The target is a DUF3892 domain-containing protein from Micrococcales.

Target sequence: MWERRITHVRRDRQGVTTHVGMPGVWNETVPEAIKDIENRQKNYYVEWPERRTEVRVVNAFPKYLRTDRDNTPRNNLDDLPTF

Starting nanobody, numbered sequentially along the chain: QVQLVESGGGSVQAGGSLRLSCAASGNTSSIVLYGWFRQAPGKEREGVAALLTGSGDTYYADSVKGRFTVSLDNAKNTVYLQMNSLKPEDTALYYCAAHDKEYWSSSDYEEEYDYWGQGTQVTVSA

Structure prediction before any mutation:
Amino acid sequence: MWERRITHVRRDRQGVTTHVGMPGVWNETVPEAIKDIENRQKNYYVEWPERRTEVRVVNAFPKYLRTDRDNTPRNNLDDLPTF
Amino acid sequence: QVQLVESGGGSVQAGGSLRLSCAASGNTSSIVLYGWFRQAPGKEREGVAALLTGSGDTYYADSVKGRFTVSLDNAKNTVYLQMNSLKPEDTALYYCAAHDKEYWSSSDYEEEYDYWGQGTQVTVSA
């Protein structure tokens, strides 16, 4: 199982995350990342100054990704810079 | 503060087509996602199609992919569901739903859409 560090995201005009990646190295659409997580092909994580956090799939319609830096309800993918 | 009103449901024979409409009114500029759901008798409500308003990207349940198309007319604030090659198993009450960006980033219950229409019945006979 491959581990992938996410450092940046791409968002649409309404602020919804559409891509995840690392500029100049790799990027994927959110649906591609979800497929890889659910097929157990890759794990995704974010590294914060204090610790790393797992990126998880939320089983909604449509499905989406989240990561949790602390115990708040905030989706911390929203804290990443864009590419 | 958004109202959703569905229309266009009805009866059709298998293989036929219908187009559902969902007119959105109120403060629609903050809507980030429209979804179509359906519920057949004795079954749980399921997602059918969804559209992100920012990118225009669309999503479909596997059971309808290639047969149904979701679209948005921004000028009319109306979401459509074009249903082609209808099958008896598509018989259901179809609902339009919407997510508001104000609630999207602040809630663990993003699984539930913020606004729902009353539903429109689609019946497909063999």

All structures and changes in binding described here are computational predictions, not measurements.

The first mutant, S105→E in the binder's CDR3, is predicted to leave binding about the same. The serine only grazes target D78, and the glutamate makes an equally marginal contact with target R74. Neither side chain is firmly engaged, which may be why the added length and charge matter so little. The starting design remains the baseline.

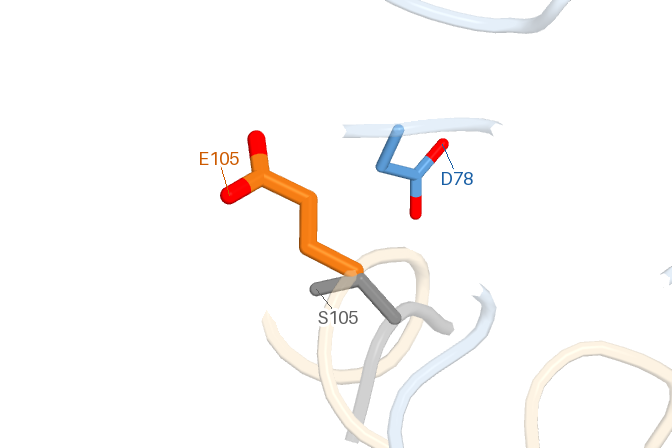
S105→E near target D78, with the old side chain in gray, the new one in orange and the target residue in blue. The close-ups each come from a single predicted structure, whose polar contacts are dashed; the text follows the consensus of the predictions, so the two can differ.

The double substitution L52→F/Y109→T is predicted to improve binding greatly. In CDR2, L52 rests against target V16, whereas F52 reaches both V16 and P62. CDR3 position 109 has no stable contact before or after. Elsewhere, binder T53 gains a backbone hydrogen bond to target R13, and binder S55 and Y59 settle against target D12 and P31, respectively. An aromatic ring bridging two nonpolar residues is a plausible source of the gain, although the substitutions are not tested separately. Both enter the baseline.

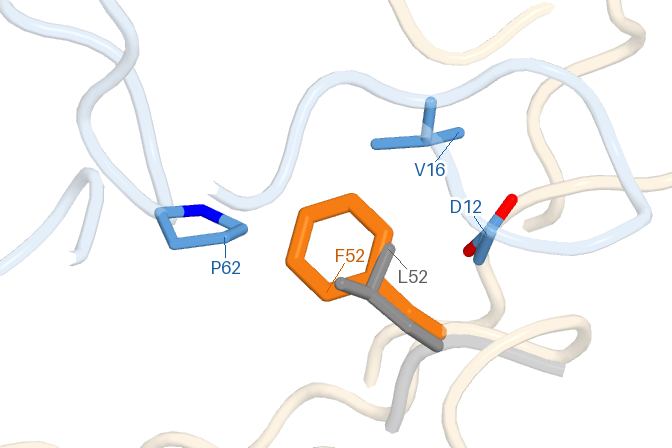
L52→F with target D12, V16 and P62.

T53→Q/G54→R/S106→I/E110→Y is predicted to be very harmful. In the baseline's CDR2, T53 hydrogen-bonds to target R13 and Q14, and G54 lies lightly against target D12, R13 and Q14. In CDR3, S106 skims target P73 and E110 has no consistent partner. The mutant cannot be placed reliably on the target, so its contacts are unknown. An arginine at 54 could crowd the loop and repel target R13, but it is only one of four possible causes.

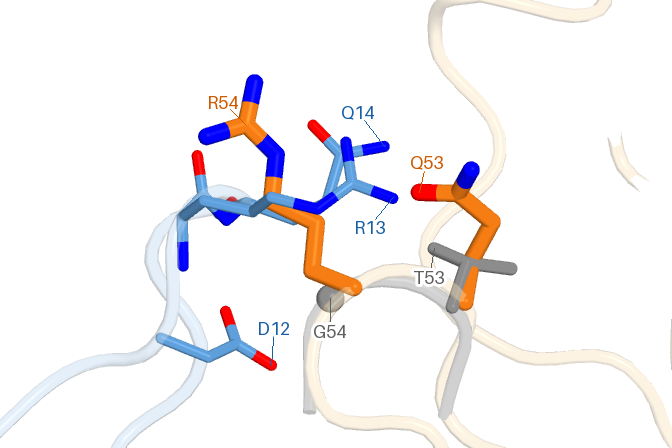
G54→R and T53→Q overlaid on the baseline pose, with target D12, R13 and Q14.

Within CDR3, K101→N/Y113→L is predicted to impair binding severely. Binder K101 only brushes target Q14, but Y113 hydrogen-bonds to the backbone of target F61. A leucine side chain cannot form such a bond, which suggests one reason for the loss. With no dependable model of the new complex, a contribution from N101 cannot be excluded.

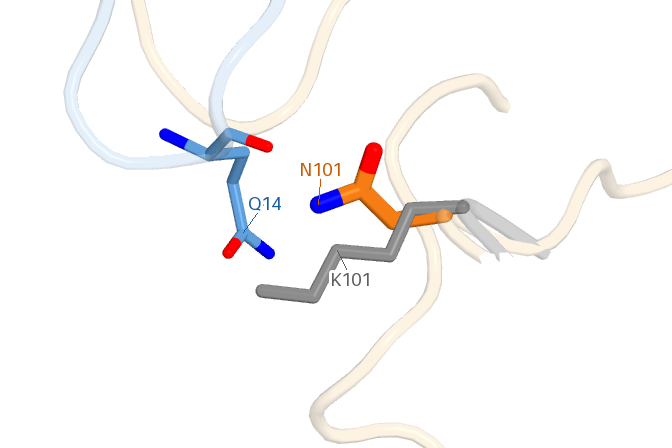
K101→N overlaid on the baseline pose, with target Q14.

The single substitution G54→P in CDR2 is predicted to be very harmful. The glycine has only faint contacts with target D12, R13 and Q14, yet replacing it leaves the binding mode uncertain. Glycine fits tight spaces and adopts backbone angles that other residues resist, while proline restricts the backbone and lacks an amide hydrogen. The loop probably depends on glycine's small size or conformational freedom.

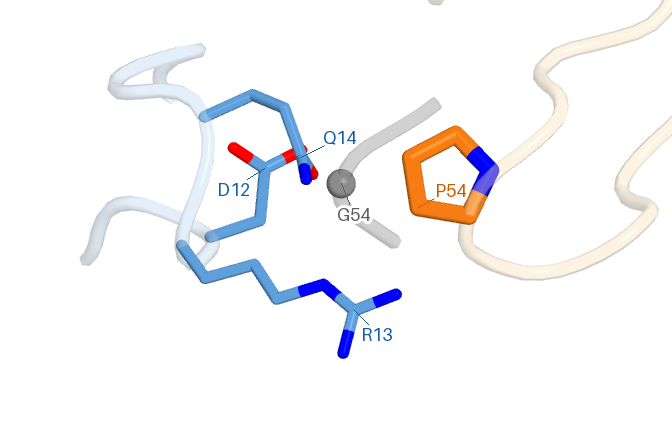
G54→P beside target D12, R13 and Q14.

Combining G54→Y/Y59→W/S105→R/S107→Y is predicted to impair binding greatly. Binder Y59 lies against target P31 and P62, G54 borders the target's D12–Q14 loop, and both CDR3 serines graze target P73. Every replacement is larger, and no convincing complex emerges. Crowding is a reasonable inference, particularly at position 54, though the effects cannot be separated.

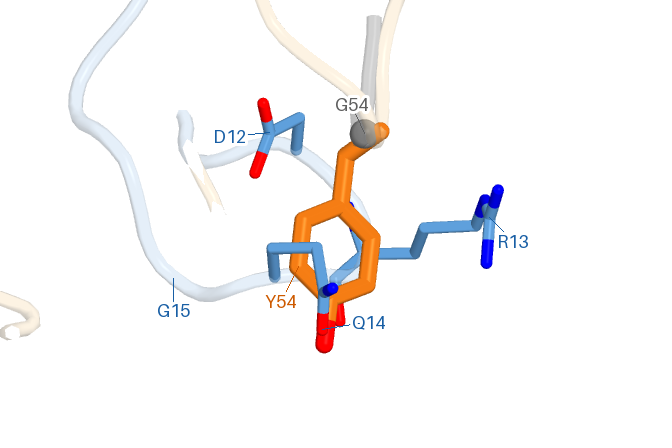
G54→Y overlaid on the baseline pose, with target D12, R13, Q14 and G15.

The CDR3 mutant K101→R/W104→L is predicted to be harmless, with no clear benefit. R101 turns the lysine's slight contact with target Q14 into a hydrogen bond to that residue's backbone, while L104 loses the tryptophan's glancing contact with target D78. The changes may both be minor, or they may cancel. Neither is carried forward.

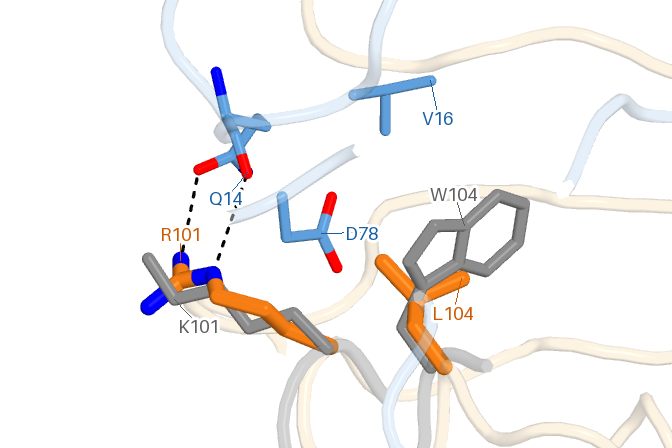
K101→R and W104→L with target Q14, V16 and D78.

S29→L/F52→V is predicted to do great harm to binding. In CDR1, S29 makes a backbone hydrogen bond to target Q14, and in CDR2, F52 spans target V16 and P62. The mutant's contacts cannot be assigned with confidence. Valine is nonpolar but probably too short to bridge the same two residues, and leucine at 29 may also disturb CDR1.

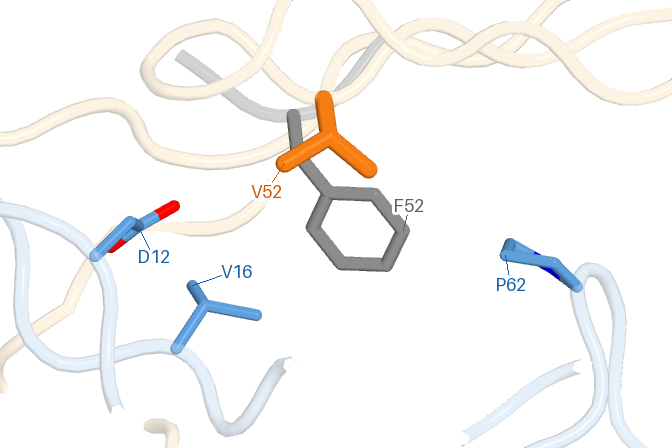
F52→V with target D12, V16 and P62.

The mutant A50→L/T53→E/S55→F/K101→G is predicted to impair binding severely. Three of these sites anchor CDR2: A50 nestles against target F61 and P62, T53 hydrogen-bonds to target R13 and Q14, and S55 both touches and hydrogen-bonds to target D12. Binder K101 is peripheral. No reliable arrangement is found for the mutant, perhaps because larger side chains do not fit where small ones already meet the target.

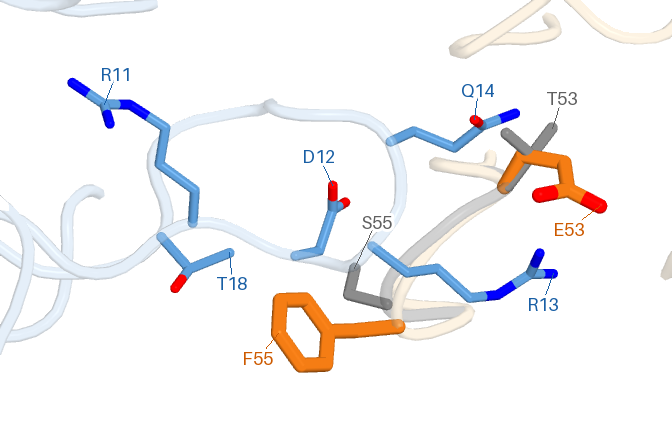
S55→F and T53→E overlaid on the baseline pose, with target R11, D12, R13, Q14 and T18.

On its own, S55→G is predicted to impair binding. This CDR2 serine sits against target D12 and forms a backbone hydrogen bond to it, whereas glycine retains only a slight contact. A backbone bond can thus be lost through a side-chain change, presumably because the side chain helps position the loop.

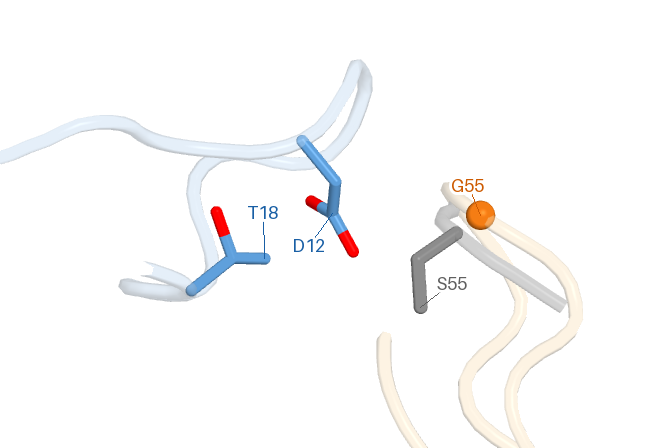
S55→G with target D12 and T18.

At the same position, S55→A is predicted to be harmful as well. Like glycine, alanine loses the hydrogen bond and scarcely reaches target D12. Extra flexibility in glycine is therefore unlikely to be the whole explanation. Both replacements lack the serine hydroxyl, which may suit the polar surroundings of the target aspartate. The baseline keeps S55.

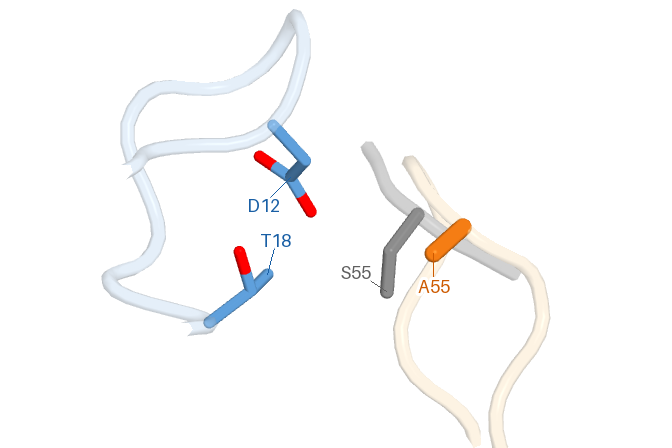
S55→A with target D12 and T18.

Pairing A50→I/S105→N is predicted to be very harmful. In CDR2, A50 fits against target F61 and P62, while S105 in CDR3 only skims target P73. The mutant has no trustworthy placement. A branched isoleucine may overfill the space occupied by alanine's methyl group, as leucine may have done earlier, but neither is tested alone.

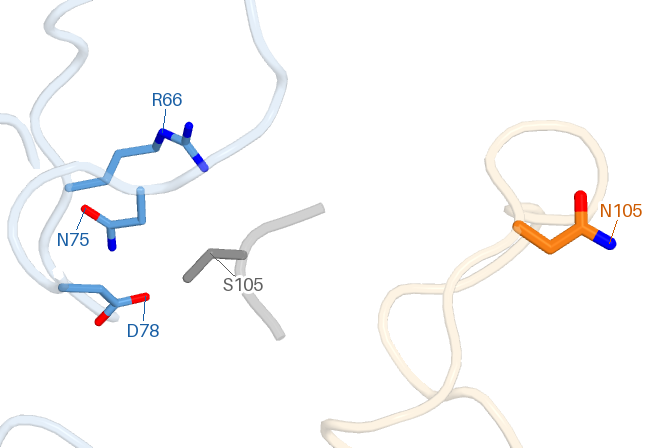
S105→N overlaid on the baseline pose, with target R66, N75 and D78.

S105→E, now made in the baseline carrying F52 and T109, is predicted to improve binding. Where the serine grazes target P73, the glutamate lies against target Y64 and N75, hydrogen-bonds to N75 and makes a backbone hydrogen bond to target R66. Binder W104 also gains contact with target Y64, while binder E112 loses its packing and hydrogen bond there. The gains apparently outweigh both that loss and the nearby negative charge of target D78.

E105 joins the baseline. The same substitution makes no clear difference in the starting design, so its value depends on context, perhaps on how the earlier substitutions position CDR3.

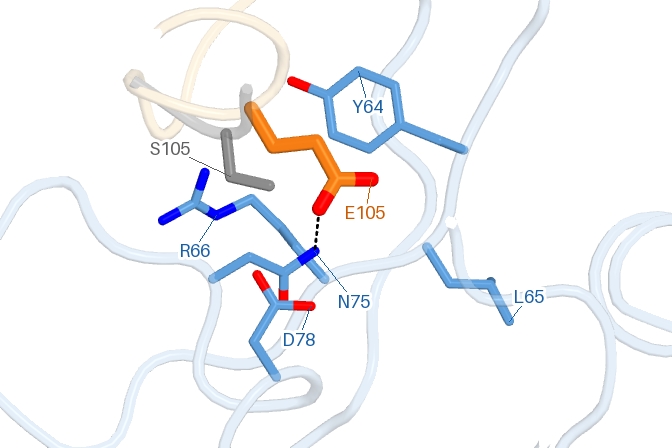
S105→E with target Y64, L65, R66, N75 and D78.

Spanning all three CDRs, S29→K/F52→G/G54→W/D108→Q is predicted to impair binding greatly. In this baseline, binder S29 and G54 form backbone hydrogen bonds to target Q14 and R13, F52 covers target V16 and P62, and D108 lightly contacts target R56 and R66. The mutant's interface is unresolved. Likely contributors are the removal of the ring at 52 and the bulk added at 54, where every replacement tried accompanies a large predicted loss.

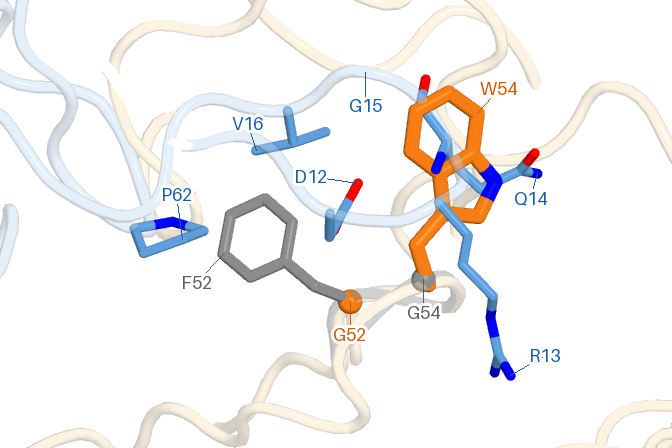
G54→W and F52→G overlaid on the baseline pose, with target D12, R13, Q14, G15, V16 and P62.

S55→R/S106→D/D108→Y/E110→N is predicted to be very harmful. In CDR2, R55 touches target D12 but lacks the serine's backbone hydrogen bond. In CDR3, D106 loses faint contacts with target R66 and P73, Y108 leaves target R56 and R66 to rest on P73, and N110 stays marginal near target A60. Binder E105 also loses its contact with target Y64. The losses at 55 and 105 may explain the result, and placing a positive charge beside target D12 does not rescue this combination.

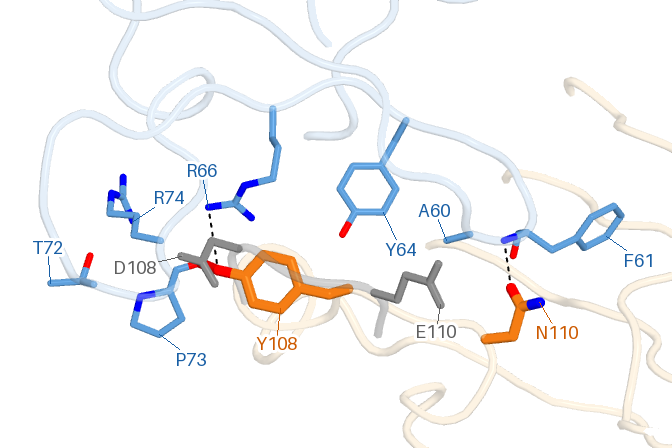
D108→Y and E110→N, with the old binder overlaid on the new pose, near target A60, F61, Y64, R66, T72, P73 and R74.

The mutant S30→D/S55→D/Y59→F/T109→S is predicted to impair binding severely. Binder S30 is just within reach of target Q14, as T109 is of target V58 and Y64. The firmer contacts are those of S55 with target D12 and Y59 with target P31 and P62. Phenylalanine preserves the ring at 59, whereas aspartate at 55 would confront target D12 with a like charge. Repulsion is plausible, but no reliable complex is available to support it.

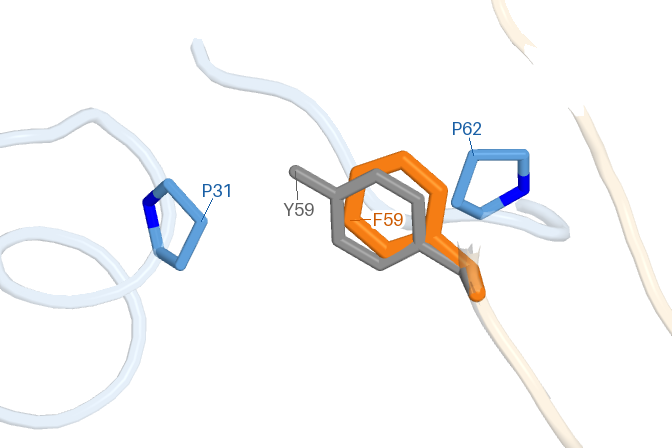
Y59→F overlaid on the baseline pose, with target P31 and P62.

Together, I31→V/H99→A/Y103→S/S107→G are predicted to be helpful. In CDR1, V31 preserves the isoleucine's backbone hydrogen bond to target Q14. In CDR3, positions 99 and 103 have no lasting contact in either form, and G107 trades a backbone hydrogen bond to target R66 for slight contacts with Y64 and R66.

The gains appear at an unchanged residue: binder K101 now lies along target G15 and V16 and forms a salt bridge with target D78, although binder E105 no longer packs against target N75. Smaller side chains may allow CDR3 to settle differently, but no single substitution can be credited. All four enter the baseline.

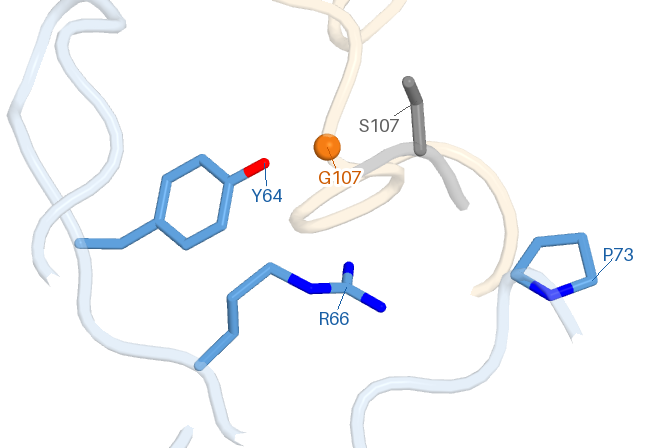
S107→G with target Y64, R66 and P73.

T53→Q/E105→V is predicted to be very harmful. In this baseline, CDR2 residue T53 only brushes target R13 and Q14, while E105 lies against target Y64 and keeps its backbone hydrogen bond to target R66. The mutant yields no credible binding mode. Valine removes the like charge near target D78, but its short, branched side chain may not support the glutamate's contacts. Q53, also present in an earlier mutant with a large predicted loss, could be responsible too.

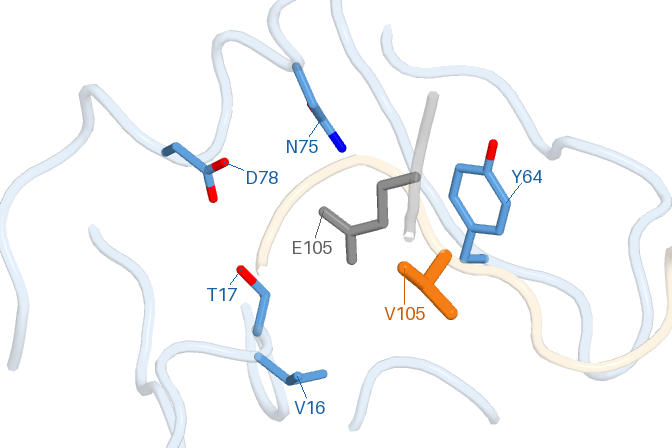
E105→V overlaid on the baseline pose, with target V16, T17, Y64, N75 and D78.

The best design carries I31→V/L52→F/H99→A/Y103→S/S105→E/S107→G/Y109→T. It is predicted to bind far better than the starting nanobody, and its interface is modelled with confidence.

Final sequence: QVQLVESGGGSVQAGGSLRLSCAASGNTSSVVLYGWFRQAPGKEREGVAALFTGSGDTYYADSVKGRFTVSLDNAKNTVYLQMNSLKPEDTALYYCAAADKESWESGDTEEEYDYWGQGTQVTVSA

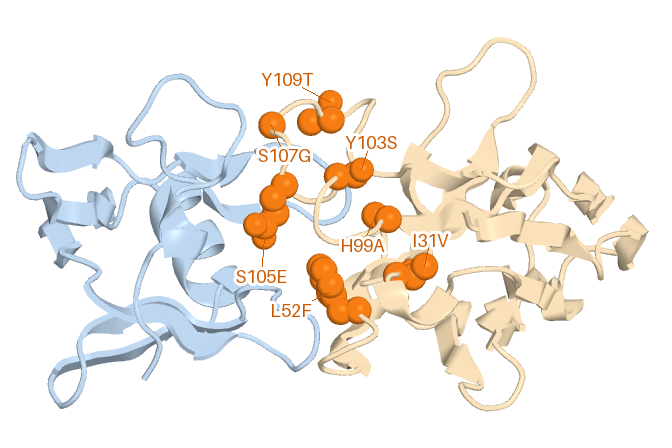
The final complex, with the target in pale blue, the binder in pale orange and the side chains that differ from the start as orange spheres.

Against this target, the predictions favor a binder that covers target V16, P31, F61 and P62 with well-fitted nonpolar groups. Binder V32, L33, F37, A50, F52 and Y59 supply these, apparently with a preference for an aromatic ring at 52 and a small side chain at 50. Binder Y113 adds a hydrogen bond to the backbone of target F61. The target's D12–Q14 loop is held by backbone hydrogen bonds from binder positions 29, 31, 54 and 55, and single substitutions support keeping glycine at 54 and serine at 55.

In CDR3, the predictions favor glutamate at 105 once F52 and T109 are present, and smaller residues at 99, 103 and 107 as a group with V31. In the final model, binder W104, E105 and E112 all meet target Y64, while K101 pairs its positive charge with target D78. The clearest changes to avoid are proline at 54 and loss of the serine at 55. On the less direct evidence of combined substitutions, the predictions also disfavor bulk at 50 or 54, a small residue at 52, and removal of the tyrosine at 113.